This site on a phospholipid-binding protein of the PBP family asks a binder to meet two kinds of chemistry, mostly on loops: a nonpolar surface of proline, cysteine, alanine and phenylalanine, and beside it a stretch rich in positively charged arginines.

Target sequence: MRRGNWLGTVVTAAVVALTAGCGGASGTPAASAAPTPGASGAIRVTSPAFGDGGTVPRRFTCDGANESPPLRLSGVPGDAAELVVLAEDPDAASGTFVHWLMWGVDPHEATLGAGAVPKGAVQGRNGFGQRRYGGPCPPVGKPHHYVFSVLAADERLHLPGDATVDAVRRALAGHTVGSGTLVGRYGRTG

Starting minibinder, 65 residues: MKKFNAVMFELDDDDDDDDDDNRRFIPKIQFNGVEAESAEEALKILRKKEGDSDRVRFQIEEEVD

Structure prediction before any mutation:
Amino acid sequence: MRRGNWLGTVVTAAVVALTAGCGGASGTPAASAAPTPGASGAIRVTSPAFGDGGTVPRRFTCDGANESPPLRLSGVPGDAAELVVLAEDPDAASGTFVHWLMWGVDPHEATLGAGAVPKGAVQGRNGFGQRRYGGPCPPVGKPHHYVFSVLAADERLHLPGDATVDAVRRALAGHTVGSGTLVGRYGRTG
Amino acid sequence: MKKFNAVMFELDDDDDDDDDDNRRFIPKIQFNGVEAESAEEALKILRKKEGDSDRVRFQIEEEVD
């Protein structure tokens, strides 16, 4: 008795049913729950003045005009109520040095101009104890990294005008819904 | 012992801002090869040598080979 004559139609029907059965494990992956409110999002932070990992121009350092660099922002979460802008040097030996601290920035701000403080924004105390941008000024030698961070809060931060980075980070705890960074480098020559 | 390099900053007397909190610090002096057990000890040495005042700040890095 040869098997070849009776297989064509039956096999086709069984294969179709088995391919439908394979969907049982796949029923969950694409239907992942919608993002939870307050989930952290990535903010794109760029500058027309330097690329990520690039050299910070002298204009924005102690060797030039010493003003804040221009920043461009995109991808700010829609539930953001306020932005925080921060510039830090993690290469300082005494711990991360704060060059710039600013909050109260409108979450719809697409650009921050060079040396500009947006309407309603407040500059807090930097590592010099001053309420302003203090540009890169490492000792002559190897370049340092300067991390420009933007953080989106889901509520308004109620901070005194002389607040430091520690107070701002405590206020952000549990309320940050987006963040992004731009890294610059700067080295001084003798 | 470790070695540290530091920049001493002085408060800018030529800044027209009336609020001292808004005046800039200008780099004035660099120190190289300060020997100490830590950055805090190196800063203590520099402050003792150059004077400790609200008009002076330091930024310090460890010299690593």

At the outset, the binder's strands cover target Phe128, Cys137 and Pro139, its third strand pairs with the backbone of target Ala93, and an acidic loop reaches the arginines. All structures and binding outcomes here are predicted, and none is measured.

## Step 1: N22L/Q59H

For the N22L/Q59H variant, binding is predicted to be worse than for the starting design, which remains the current lead. Binder Asn22 makes backbone hydrogen bonds with target Gln130 and Arg132, while Gln59, on the binder's third strand, hydrogen-bonds to target Asp89. The variant has no reliable placement, and neither substitution can be blamed alone.

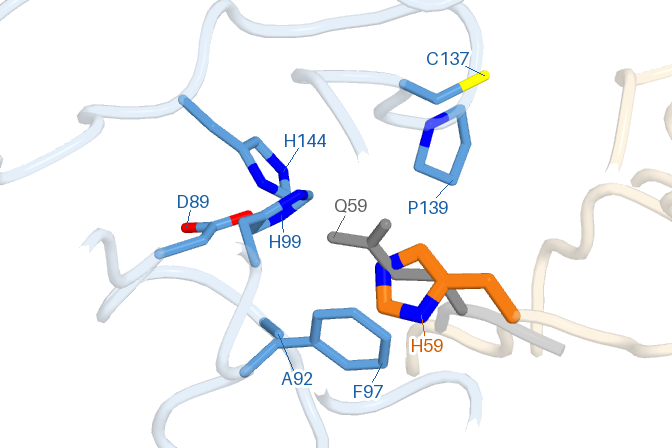
Q59H near target Asp89, Phe97 and His99, with the old side chain gray, the new one orange and target residues blue. Throughout, dashed lines are the polar contacts of just the one model drawn; the text counts only contacts that most of the models share.

## Step 2: V7W/F25Y

Modelling V7W/F25Y suggests poorer binding, and the pair is dropped. In the current lead, strand residue Val7 rests on target Pro139, and binder Phe25 lies against target Phe128 and Gln130. Extra bulk or a new hydroxyl may disturb this packing, though the variant's position is too uncertain to tell.

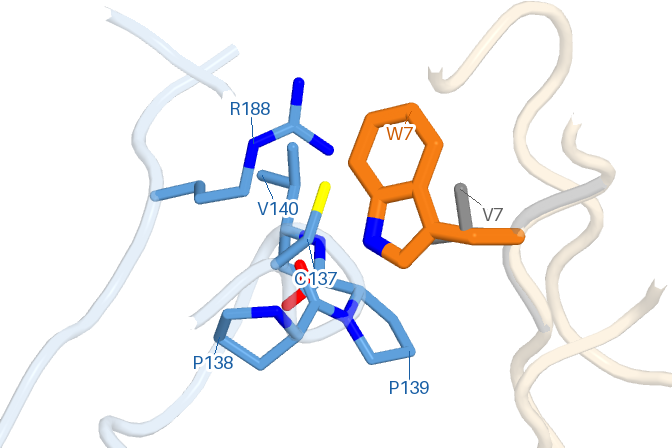
V7W, laid onto the earlier pose, near target Cys137, Pro139 and Val140.

## Step 3: N22E/A39L

The N22E/A39L variant's predicted binding falls below that of the current lead, which stays. Binder Ala39, on the helix, fits against target Ala93 and Ser94, where leucine may lack room. Glutamate also adds charge to an already acidic binder loop. With no dependable pose, either could be responsible.

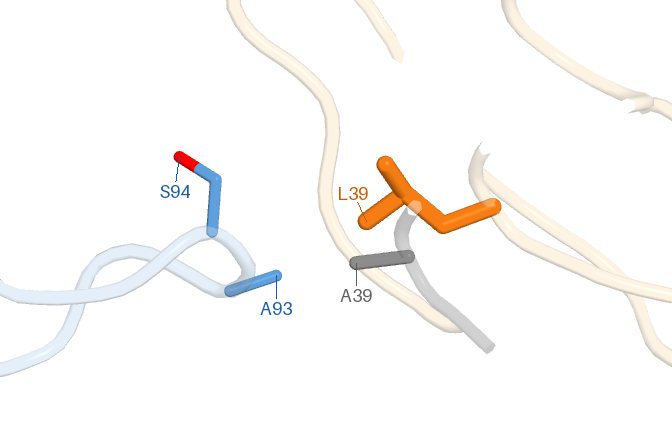
A39L beside target Ala93 and Ser94.

## Step 4: D15S/I60T

Variant D15S/I60T is modelled as roughly equivalent to the current lead and is not adopted. Serine cannot keep the salt bridge from binder loop residue Asp15 to target Arg132. Binder Ile60 bonds to target Ala93 backbone to backbone, which threonine could also do. The new contacts are uncertain, so this is weak evidence of tolerance.

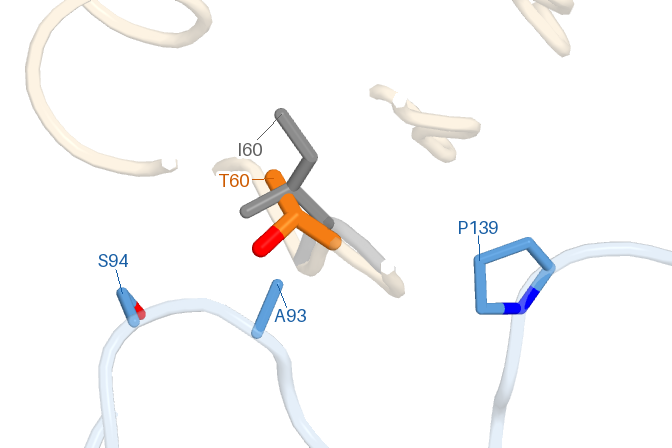
I60T near target Ala93, Ser94 and Pro139.

## Step 5: L11Y/F25H

For L11Y/F25H, the interface is expected to bind worse, and the current lead stands. Leu11, on the binder's first strand, only grazes target Gln130, whereas binder Phe25 covers both that residue and target Phe128. A smaller, more polar histidine may cover them less well, but no trustworthy pose emerges and neither substitution is isolated.

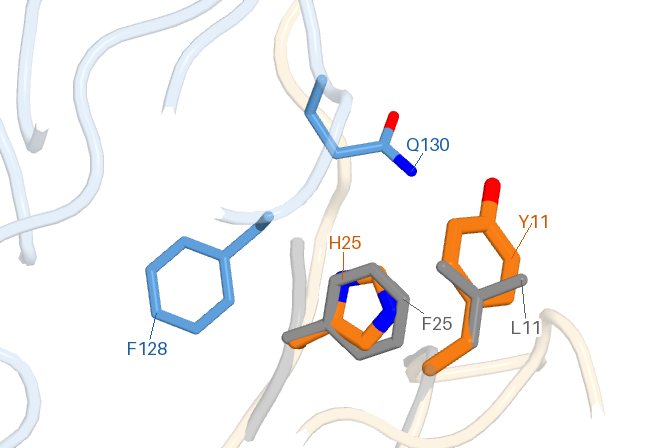
F25H and L11Y, laid onto the earlier pose, with target Phe128 and Gln130.

## Step 6: E61S

Modelling E61S suggests better binding, and it becomes the current lead. On the binder's third strand, Glu61 touches target Pro139 and hydrogen-bonds to target His144. Serine keeps the proline contact but lacks that bond in this model. The gain may come from having less bulk and charge beside a nonpolar ring.

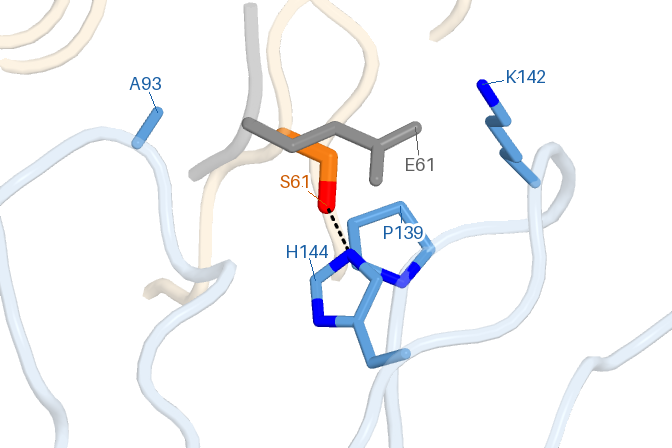
E61S near target Pro139, Lys142 and His144.

## Step 7: S61T

The S61T variant's predicted binding falls far short of the current lead, so serine stays. Threonine adds just a methyl group where binder Ser61 meets target Pro139, yet the complex loses its well-defined pose. Together with the glutamate result, this implies a tight space suited to a short, unbranched side chain.

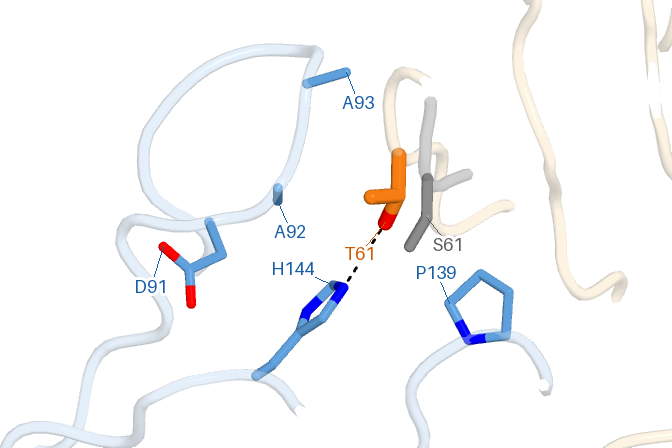
S61T near target Ala93, Pro139 and His144.

## Step 8: N22W

Variant N22W is predicted to be a severely compromised binder and is discarded. In the current lead, the backbone of Asn22 hydrogen-bonds to target Arg132. A large, rigid indole may keep the binder loop from settling there, although the variant cannot be placed well enough to confirm this.

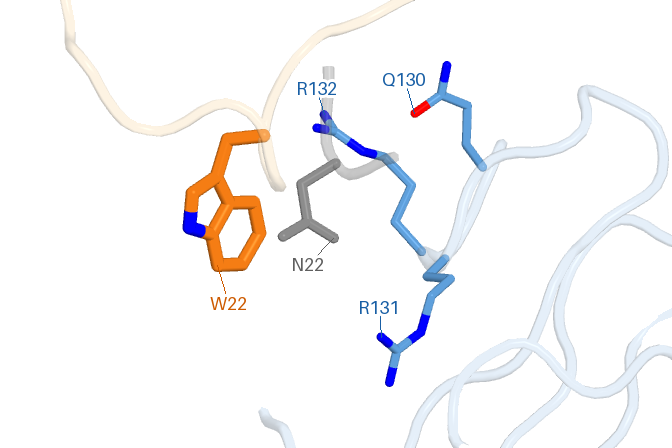
N22W beside target Gln130, Arg131 and Arg132.

## Step 9: A39Q/S61E

For A39Q/S61E, computed binding is far worse, and neither substitution is kept. Restoring glutamate beside target Pro139 undoes step 6, while glutamine lengthens the binder side chain facing target Ala93 and Ser94. The resulting arrangement is uncertain. The reversal probably contributes, leaving the cost of A39Q unknown.

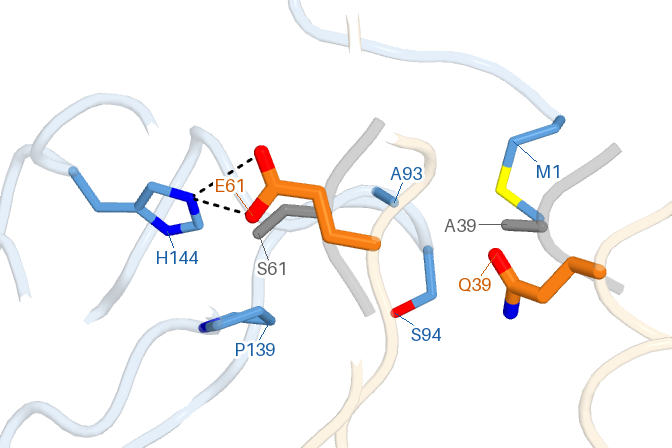
S61E and A39Q with target Ala93, Ser94, Pro139 and His144.

## Step 10: Q30I

Modelling Q30I suggests much poorer binding, so glutamine stays. Gln30, on the binder's second strand, lies against target Pro139 and Val140 and hydrogen-bonds to the Val140 backbone. Isoleucine is branched and has no polar tip. Either property could matter, as the variant finds no convincing position on the target.

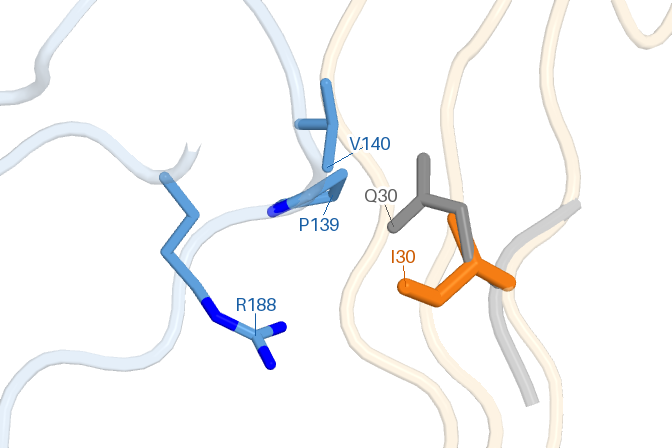
Q30I, laid onto the earlier pose, near target Pro139, Val140 and Arg188.

## Step 11: I29K/I60L

The I29K/I60L variant's predicted binding far outperforms the current lead, and both substitutions carry forward. Binder position 29, on the second strand, has no persistent target contact before or after, and binder Leu60 keeps the backbone bond to target Ala93. Elsewhere, binder Arg24 gains packing against target Asn66 and a hydrogen bond to its backbone. Contacts at the substituted positions do not explain so large a gain, and neither substitution can take sole credit.

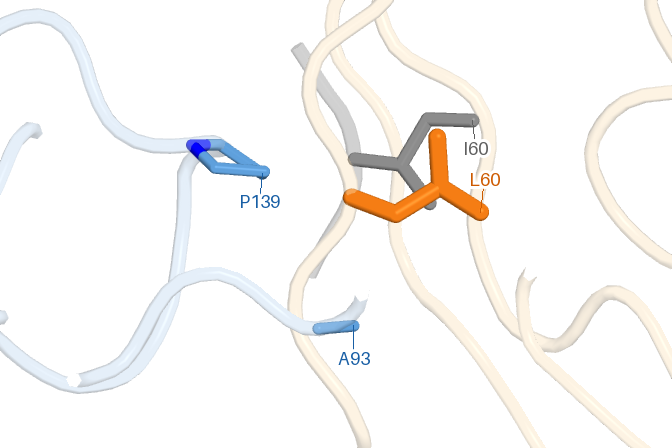
I60L near target Ala93 and Pro139.

## Step 12: F9M/N22L

Variant F9M/N22L is modelled as an improved binder and becomes the current lead. Met9, on the binder's first strand, covers target Phe128 and Cys137 as phenylalanine does. Binder Leu22 trades a hydrogen bond to the backbone of target Arg131 for packing against that residue, and keeps its own backbone bond to target Arg132.

Binder Asp19 gains a salt bridge with target Arg131, and binder Gln59 now touches target Phe97. Binder Arg24 shifts its hydrogen bond from target Asn66 to Gly64 and leaves target Arg132, which may relieve repulsion. The gain belongs to the pair. N22L also appears in the setback of step 1, so either Q59H accounts for that loss or leucine's effect depends on context.

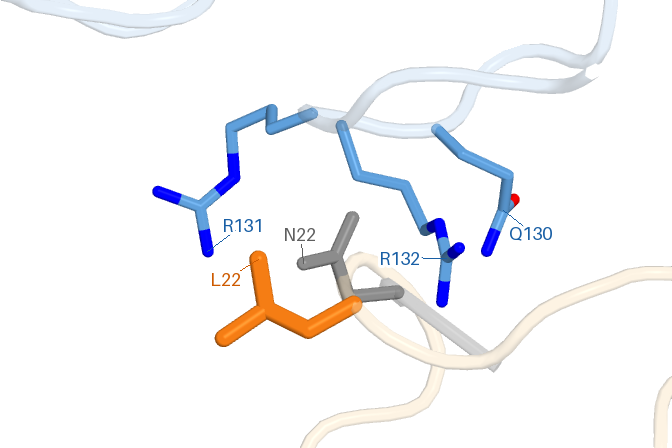
N22L beside target Gln130, Arg131 and Arg132.

## Step 13: D21P/L60F

For D21P/L60F, the interface is predicted to bind far worse, and the pair is rejected. Binder Asp21 forms salt bridges with target Arg125 and Arg131, and backbone hydrogen bonds with target Gln130 and Arg131. Proline, lacking both charge and a backbone NH, holds none of these, and binder Asp19 and Leu22 also lose target Arg131. Binder Phe60 retains the bond to target Ala93, making D21P the likelier cause, though it is not tested alone.

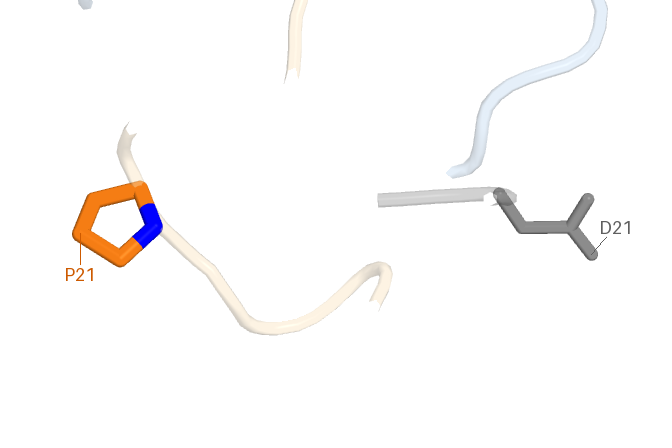
D21P, with the old binder laid onto the new pose and no target residue close enough to draw.

## Step 14: Q30S

Modelling Q30S suggests essentially unchanged binding, and the current lead keeps Gln30. Serine only brushes target Val140, giving up the hydrogen bond there and the packing against target Pro139. Those glutamine contacts therefore appear dispensable, so their loss alone is unlikely to explain step 10.

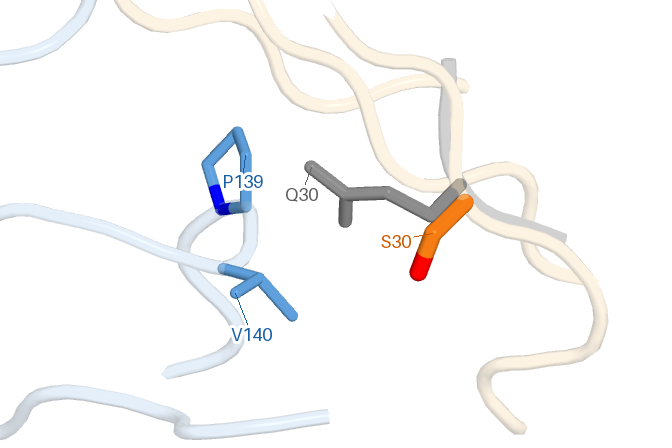
Q30S beside target Pro139 and Val140.

## Step 15: Q30A

The Q30A variant's predicted binding greatly underperforms the current lead, and it is set aside. With alanine replacing the glutamine that meets target Pro139 and Val140, the binder has no reliable pose. Both tolerated residues are polar and both disfavored ones are nonpolar, so polarity may matter here, although serine's sparse contacts do not show why.

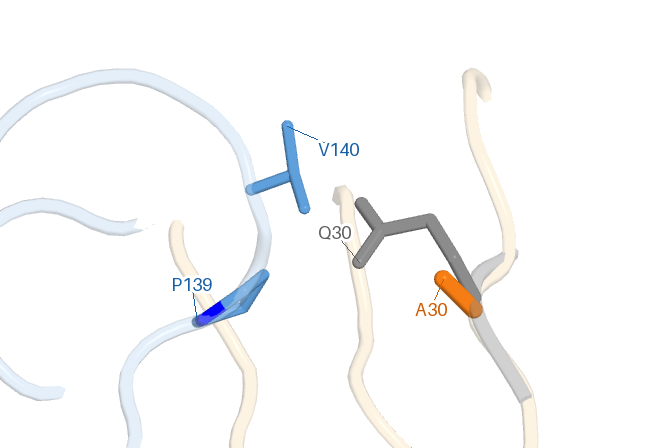
Q30A, laid onto the earlier pose, beside target Pro139 and Val140.

## Step 16: D15M/D20S

Variant D15M/D20S is predicted to bind about as well as the current lead and is not adopted. Binder position 15 now only skims target Arg132, whether aspartate or methionine. Binder position 20 bonds to target Gln130 through its backbone, which serine preserves. Neither loop charge forms a salt bridge in the current lead, which may explain the tolerance.

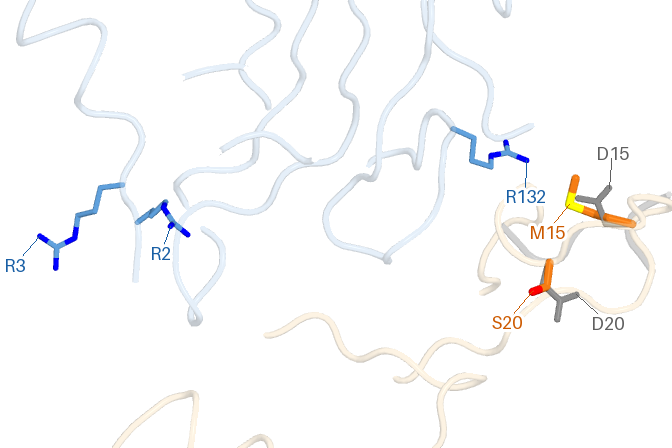
D20S and D15M with target Arg2, Arg3 and Arg132.

## The resulting design

The best design comes from step 12 and carries F9M/N22L/I29K/I60L/E61S. It is predicted to bind far better than the starting design, with a confidently modelled interface.

Final sequence: MKKFNAVMMELDDDDDDDDDDLRRFIPKKQFNGVEAESAEEALKILRKKEGDSDRVRFQLSEEVD

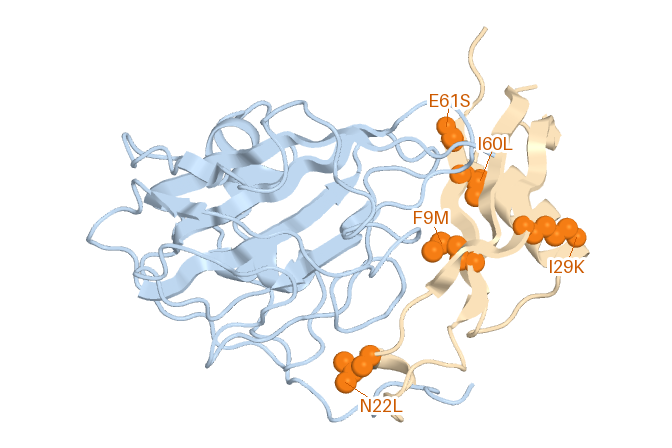
The final complex, with the target pale blue, the binder pale orange and side chains that differ from the start as orange spheres.

## What this target wants

The predictions favor nonpolar cover from the binder's strands: Val7 on target Pro139, Met9 and Phe25 on target Phe128, and Pro27 on target Cys62 and Cys137. Target Ala93 is met by binder Phe4, Ala39 and the backbone of Leu60. Binder Lys29 with Leu60, and Met9 with Leu22, are supported only as pairs.

In the binder loop, the models favor specifically placed acids: Asp21 facing target Arg125 and Arg131, supported by Asp19, with backbone bonds along target Gln130 to Arg132. The charges at binder positions 15 and 20 appear optional. Binder position 61 does best with serine, which touches target Pro139 and, in the final model, also hydrogen-bonds to target His144. Binder position 30 accepts polar glutamine or serine.

The predictions argue against threonine or glutamate at binder position 61, isoleucine or alanine at 30, tryptophan at 22 and probably proline at 21. Larger residues at 7 or 39 and more polar rings at 25 also warrant caution, though that evidence comes only from paired substitutions.